Scientist: The target is a YCII-related domain-containing protein from Ophiocordyceps australis: MASSIAKKYDFIVLVPDKPNAQAKRLQVRPLHMQKLTPKVESGTWKLGGAILNELPKDDNPNGFNFAGSALICVAENKDQVIQQLRDDVYATEGVWDVDNAQIYPFICATR

The starting nanobody, numbered sequentially along its chain, is: QVQLQESGGGLVQPGGSLRLSCAASGRTEGIGSMSWFRQAPGKEREFVATAFWPDGPTFYADSVQGRFTVSRDNAKNTVYLQMNSLKPEDTAVYYCAIELASPRFIILAYWGQGTQVTVSS

A model of the two together, with the target as the first chain:
């Protein structure tokens, strides 16, 4: 086969946190953010943010009731998205419940 | 822009103590936390300790609990790491990290250049 640049797709991802993961999430978040930078610069992750169980009570994110993360990941398929999640410090340090992540192909209408 | 300047590293014998400092300068409004991480040669960078700003809790990695103490000086935008009972396995470059929260709930993280701590007999 002549060079086949594998077709990549956007996936919208909702990955829940494991029970009682709040302290660990906050402890390793600076490292997660550091490793996020090259993924954003390469375009592998187009969006990343935290999901909350409820609206914030103030502007201090250290007190937010975190439920997990939302991402837009770029990959060839769902298995590659799962591997991107498993390689993240939130997965290796026991913050993300990757087994229960919701992952859907996604067509972005606006930015 | 935020700049972090670590200091206080050096060479120490096992059982000794060191105190690290990290001062933040530049656009420092909205500090949420300042943290210490470390990286030994050939290993992944790992969490050491966090102090939440301005008067929040502190957290420690299990490997340093009871030996290291993180503290803060809010007026100087500075975090400290008092390291007691140092062991050879504490040898690493120690990095300071800061998290800032913007009014739009965006969390920005910045890192210092690191300071070397060497514990050898």
């Amino acid at each position: 086969m002549a060079s086949s640049i594998a077709k990549k797709y956007d996936f919208i991802v909702l990955v829940p946190d494991k029970p009682n993961a709040q302290a660990k999430r906050l402890q390793v978040r600076p490292l997660h953010m550091q490793k996020l930078t090259p993924k954003v610069e390469s375009g592998t992750w187009k969006l990343g943010g935290a999901i909350l169980n409820e609206l914030p009570k103030d502007d201090n994110p250290n007190g937010f009731n975190f439920a997990g993360s939302a991402l837009i990941c770029v990959a060839e398929n769902k298995d590659q998205v799962i591997q991107q999640l498993r390689d993240d410090v939130y997965a290796t340090e026991g913050v993300w419940d990757v087994d229960n992540a919701q992952i859907y192909p996604f067509i972005c209408a606006t930015r | 822009q935020v700049q972090l300047q670590e200091s206080g590293g050096g060479l120490v014998q096992p059982g000794g103590s060191l105190r690290l400092s990290c001062a933040a300068s530049g656009r420092t409004e909205g500090i949420g936390s300042m943290s210490w991480f470390r990286q030994a040669p050939g290993k992944e960078r790992e969490f050491v300790a966090t102090a939440f700003w301005p008067d929040g809790p502190t957290f420690y990695a299990d490997s340093v609990q009871g030996r290291f103490t993180v503290s803060r000086d809010n007026a100087k935008n500075t975090v400290y790491l008092q390291m007691n009972s140092l062991k050879p396995e504490d040898t690493a470059v120690y990095y300071c990290a800061i998290e800032l929260a913007s009014p739009r709930f965006i969390i920005l993280a910045y890192w210092g250049q690191g300071t070397q701590v060497t514990v050898s007999s």

Colleague: Every structure and binding outcome here is a computed prediction, not a measurement.

Scientist: In the binder's CDR1, S33 grazes target N62 and S35 grazes target P30. Tell me plainly whether S33R/S35K helps or harms predicted binding.

Colleague: It harms it badly, and no reliable pose emerges. Two long, positive side chains may crowd the interface, though their effects can't be separated.

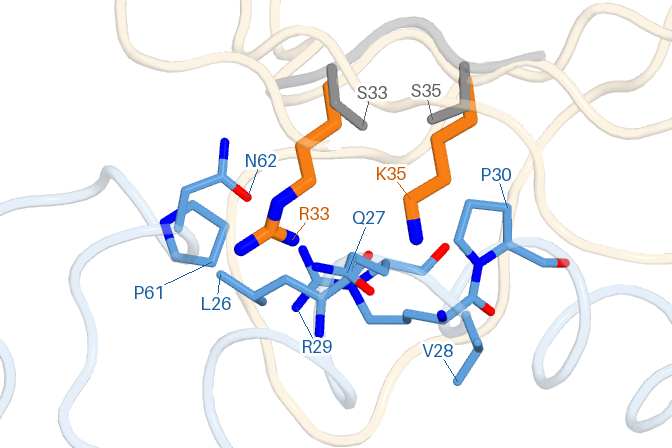
S33R/S35K laid onto the earlier pose near target P30 and N62, with old side chains gray, new ones orange and target residues blue. Throughout, dashed lines are the polar contacts of just the one model drawn; a bond that most other predictions lack is treated as absent in the text.

Scientist: In CDR3, E99 forms a salt bridge with target R29 and rests against P30, while binder A109 meets target M33. Judge E99L/A109R: does predicted binding drop?

Colleague: Yes, steeply, and the mutant can't be placed with confidence. Removing a negative charge and adding a bulky positive one may be unfavorable so near target R29.

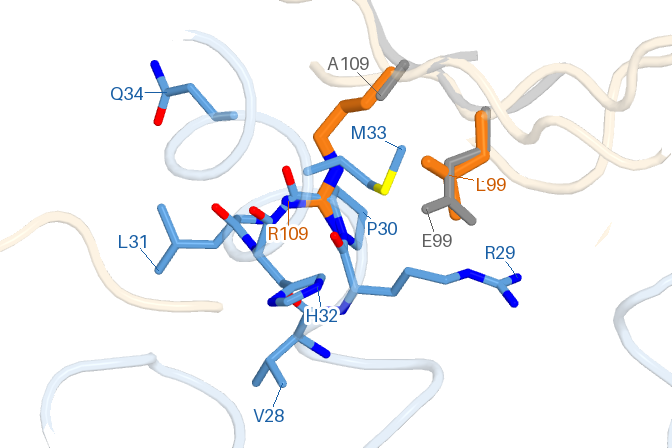
E99L/A109R laid onto the earlier pose, near target R29, P30 and M33.

Scientist: E99W/A101W replaces that same glutamate and CDR3's A101, which touches target P61. Say whether it raises predicted binding.

Colleague: It doesn't; it lowers it sharply. There is no trustworthy pose, so I can only suspect that two tryptophans are too large here.

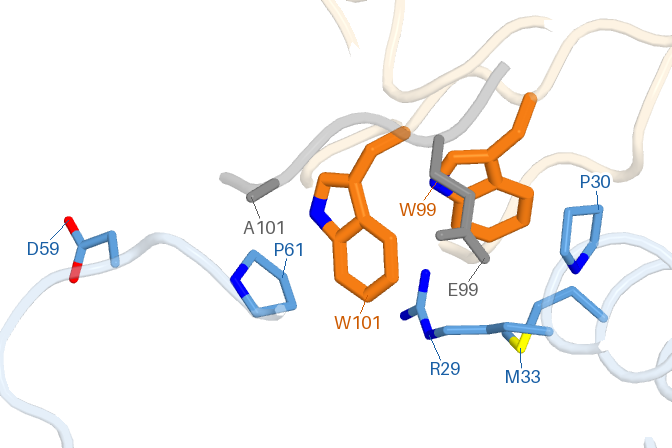
E99W/A101W with target R29, P30, M33, D59 and P61.

Scientist: CDR3's I107 lies against target R29 and P61. Is the target expected to be bound less tightly after I107W?

Colleague: No, about equally tightly, so the starting design remains the running best. Tryptophan keeps both contacts and reaches target N62, but binder A101 loses target P61, perhaps cancelling the gain.

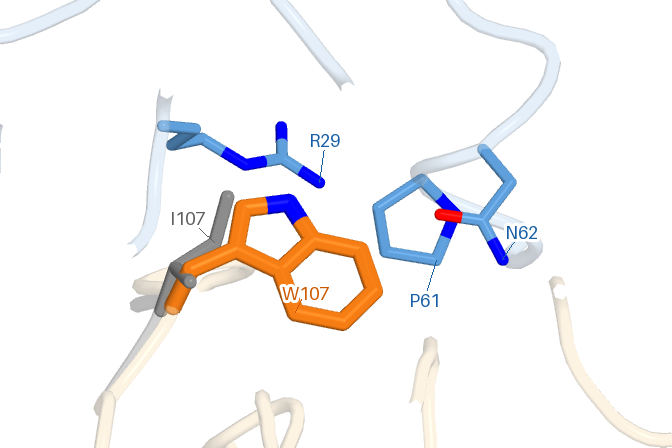
I107W with target R29, P61 and N62.

Scientist: CDR2's F59 rests on target Q27, and CDR3's F105 on target P56, D59 and F64. With that tryptophan included, does F59N/F105Y/I107W help or harm?

Colleague: It helps predicted binding and becomes the running best. Binder Y105 hydrogen-bonds to target D59 and keeps F64, binder N59 only brushes target Q27, and the tryptophan sits as before. Tyrosine's hydroxyl suits a carboxylate partner, but the gain can't be assigned to one mutation.

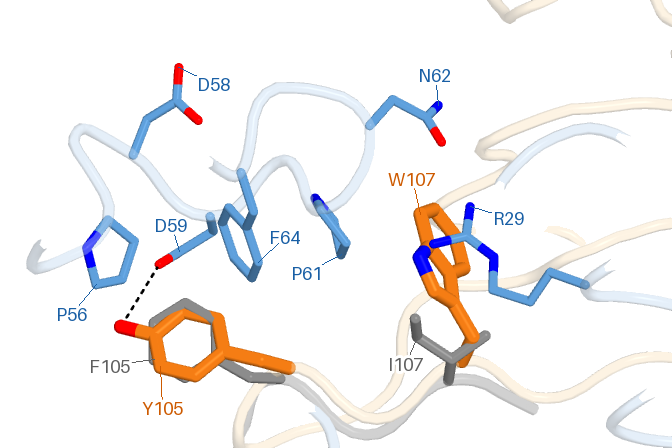
F105Y/I107W with target R29, D59, P61, N62 and F64.

Scientist: CDR2's F52 contacts target L26 and N62, binder N59 skims target Q27, and binder E99 pairs with target R29. Judge F52N/N59Q/E99H: does modelled binding drop?

Colleague: Yes, it drops. Binder Q59 and H99 hydrogen-bond to target Q27 and R29 respectively, but N52 loses the ring's packing, the pose shifts, and binder Y105 and W107 shed contacts. The new bonds apparently don't repay those losses.

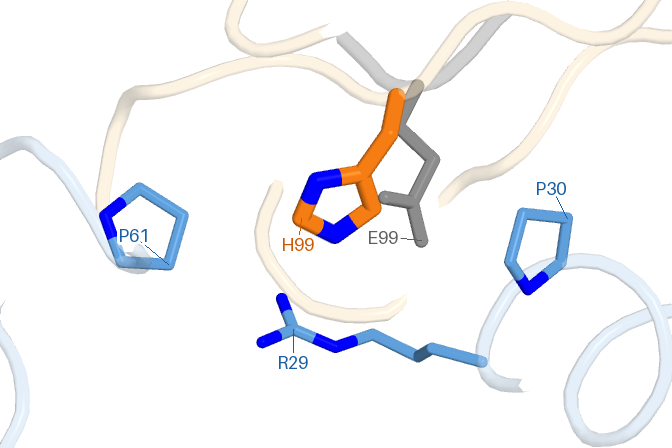
E99H with target R29, P30 and P61.

Scientist: CDR1's G32 hydrogen-bonds to target N62 through its backbone. Say whether G32S raises predicted binding.

Colleague: It does, and it carries forward. Serine keeps the backbone bond and adds one from its hydroxyl to the same asparagine. That probably explains the gain, though nearby packing also rearranges.

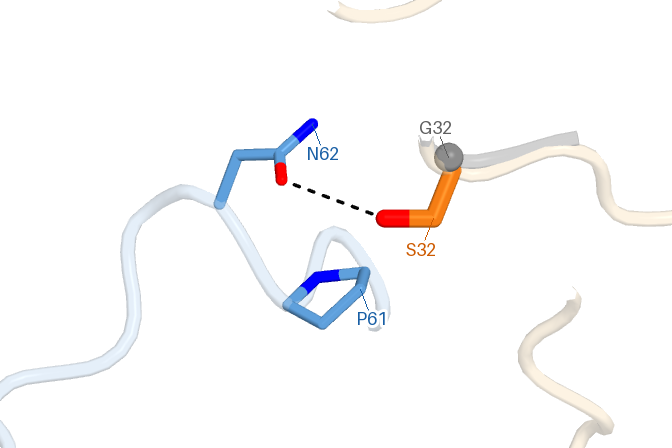
G32S with target P61 and N62.

Scientist: Binder W107 now lies against target R29, P61 and F64. Will the modelled grip be looser after W107G?

Colleague: Yes, looser. Glycine only grazes target M33, and binder Y105 loses its bond to target D59, although binder I106 picks up some packing. Removing the ring probably leaves CDR3 less supported and more flexible.

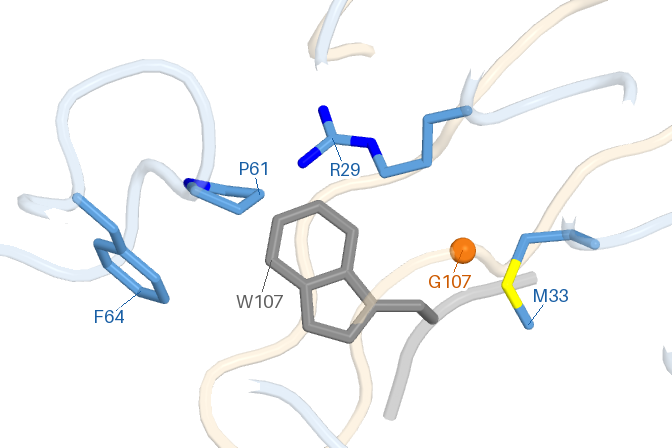
W107G with target R29, M33, P61 and F64.

Scientist: A97, at the base of CDR3, hardly reaches target P30. Tell me plainly whether A97I helps or harms.

Colleague: It greatly harms predicted binding. Isoleucine does settle against P30, but framework R45 loses target L31. The branched side chain may wedge the surfaces apart, though the contacts don't account for so large a fall.

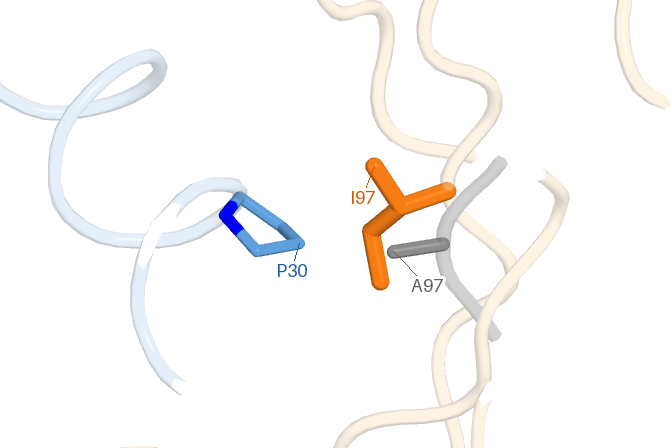
A97I with target P30.

Scientist: Binder S32, E99 and Y105 have polar links to target N62, R29 and D59, respectively. Judge S32K/E99R/Y105H: does computed binding drop?

Colleague: Yes, drastically, leaving no dependable pose. The new arginine could repel target R29, but all three links are disturbed together, so the cause is uncertain.

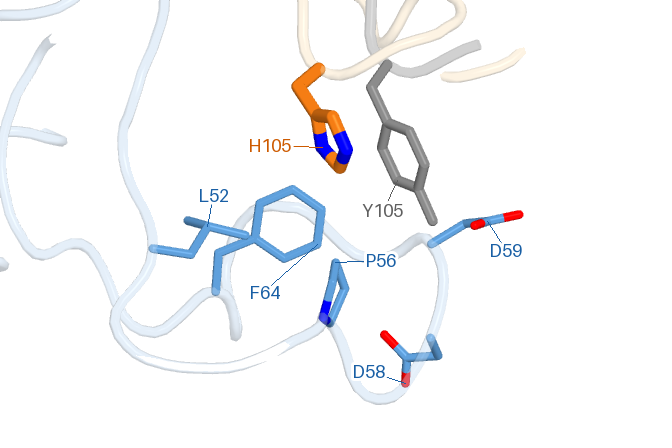
Y105H laid onto the earlier pose, near target P56, D59 and F64.

Scientist: In CDR2, neither T50 nor W53 touches the target consistently. Say whether T50V/W53E raises predicted binding.

Colleague: It does, making this the running best. Binder E53 hydrogen-bonds to target N60, while binder V50 has no stable contact. Glutamate may suit that polar loop, though valine could contribute indirectly.

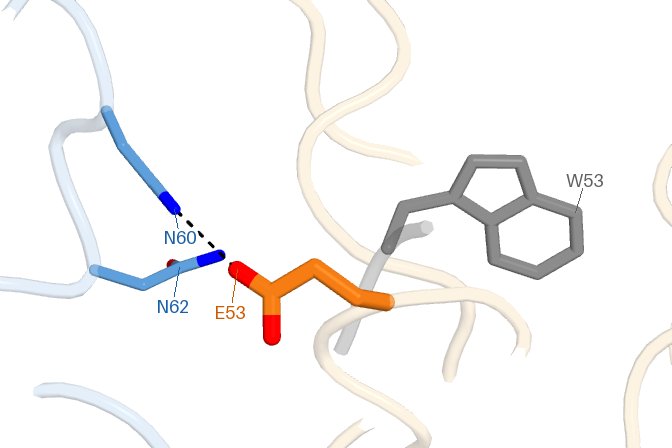
W53E with target N60 and N62.

Scientist: CDR3's P103 leans on target D59. Will the target be held less tightly after P103E?

Colleague: No, about as tightly in the prediction, so proline stays. The glutamate finds no steady partner. Binder E53 gains a bond to target N62 while binder S32 loses target P61, possibly an even trade.

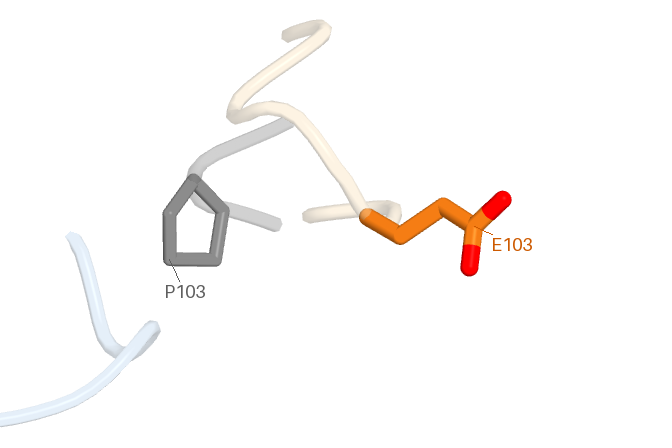
P103E with the old binder laid onto the new pose and no target residue near enough to draw.

Scientist: Binder S33 still just skims target N62. Does S33R alone help or harm?

Colleague: It harms predicted binding, even though arginine hydrogen-bonds to the backbone of target L26. The contacts don't explain this; confining and partly burying a long, charged side chain may cost more than the bond returns.

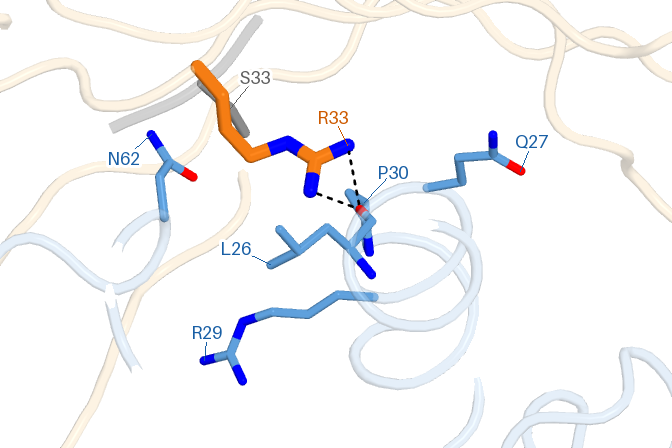
S33R with target L26, Q27, R29, P30 and N62.

Scientist: Binder E99 still has its salt bridge to target R29 and its contact with P30. Judge E99T: does predicted binding drop?

Colleague: No, it climbs, and the mutation is kept. Threonine gives up the salt bridge and nestles against target M33. Binder E53 now makes backbone hydrogen bonds to target N60 and N62, and binder A101 moves from target P61 to N60. A compact residue may let the loops settle better. The earlier replacements here were all larger, and all came with other mutations.

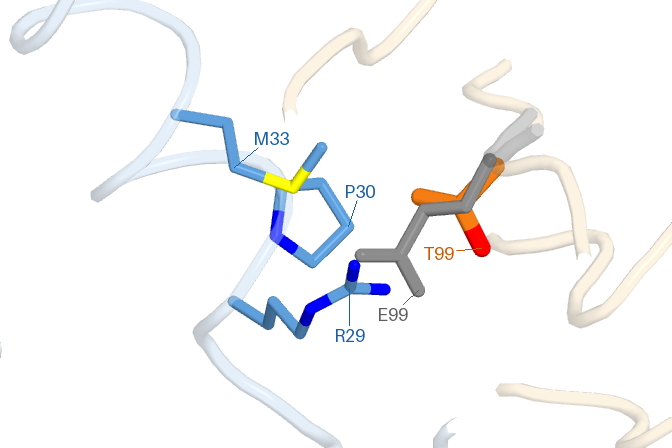
E99T with target R29, P30 and M33.

Scientist: CDR2's G56 has no lasting contact, and binder A101 now touches target N60. Say whether G56F/A101L raises modelled binding.

Colleague: It doesn't; it lowers it. Phenylalanine reaches target N62 and G63, and leucine target P61 and F64. But binder E53 loses its backbone bonds, which may matter more than the added packing.

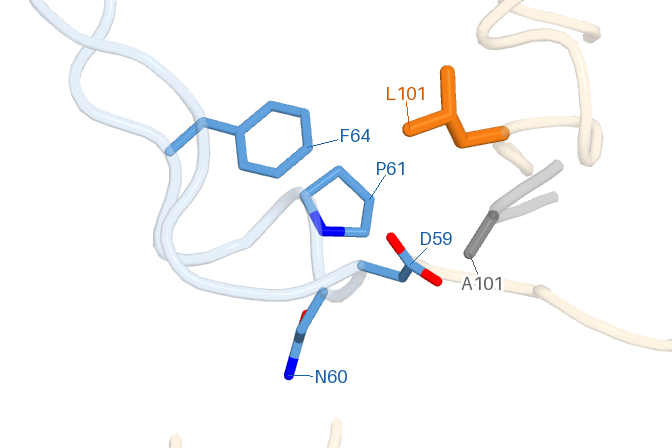
A101L with target D59, N60, P61 and F64.

Scientist: Take A101L alone, replacing that alanine beside target N60. Is the target predicted to be bound less tightly?

Colleague: Yes, less tightly. Leucine again meets target P61 and F64, and binder E53 again loses its backbone bonds. So leucine suffices to do harm, probably by pushing the target's loop out of alignment.

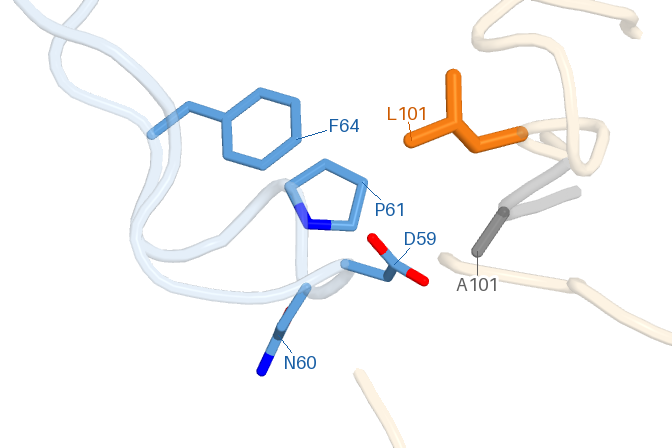
A101L beside target D59, N60, P61 and F64.

Scientist: Binder A109 sits against target P30 and M33. Tell me plainly whether A109S helps or harms.

Colleague: It harms predicted binding severely. Serine keeps P30 but loses M33, and binder I106 loses its backbone bond to target R29 and its packing against P61 and F64. A hydroxyl may fit this nonpolar spot poorly and unsettle CDR3.

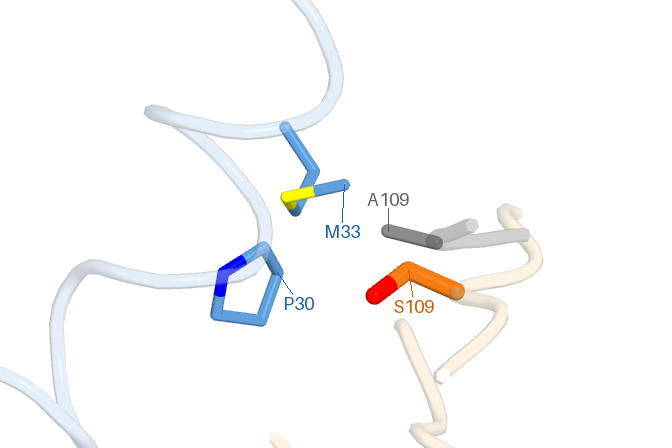
A109S with target P30 and M33.

Scientist: Which design is best overall?

Colleague: The one carrying G32S/T50V/W53E/F59N/E99T/F105Y/I107W. It is predicted to bind far better than the start, with a confidently modelled interface: QVQLQESGGGLVQPGGSLRLSCAASGRTEGISSMSWFRQAPGKEREFVAVAFEPDGPTNYADSVQGRFTVSRDNAKNTVYLQMNSLKPEDTAVYYCAITLASPRYIWLAYWGQGTQVTVSS

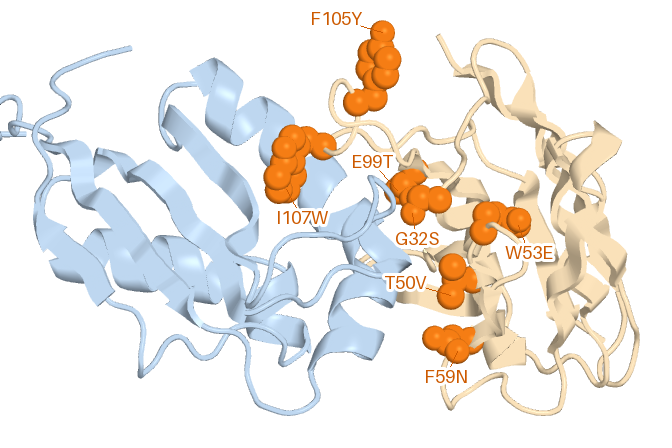
The whole final complex, with the target pale blue, the binder pale orange and side chains that differ from the start as orange spheres.

Scientist: What does this target want from a binder?

Colleague: The predictions favor a largely aromatic surface against the target's helical stretch from L26 to K35. Binder F37 and W111 cover target P30 and L31, binder F47 meets target Q27, and binder F52 meets target L26. Framework R45 adds packing, and E44 forms a salt bridge with target K35.

Along the target's loop from D59 to F64, they favor hydrogen-bonding partners: serine at binder position 32, and possibly glutamate at 53 and tyrosine at 105, though both arrived with other mutations and the tyrosine's bond doesn't persist. Binder I106 supplies nonpolar contact with that loop. Position 107 does better with bulk than with glycine, and its tryptophan ends up against target G49 and A50.

Elsewhere on the binder, they favor small side chains: alanine at 97, 101 and 109, and threonine at 99, even at the cost of a salt bridge. They argue against arginine at 33, larger hydrophobic residues at 97 or 101, and a hydroxyl at 109. A new contact tends not to pay when it displaces those around it.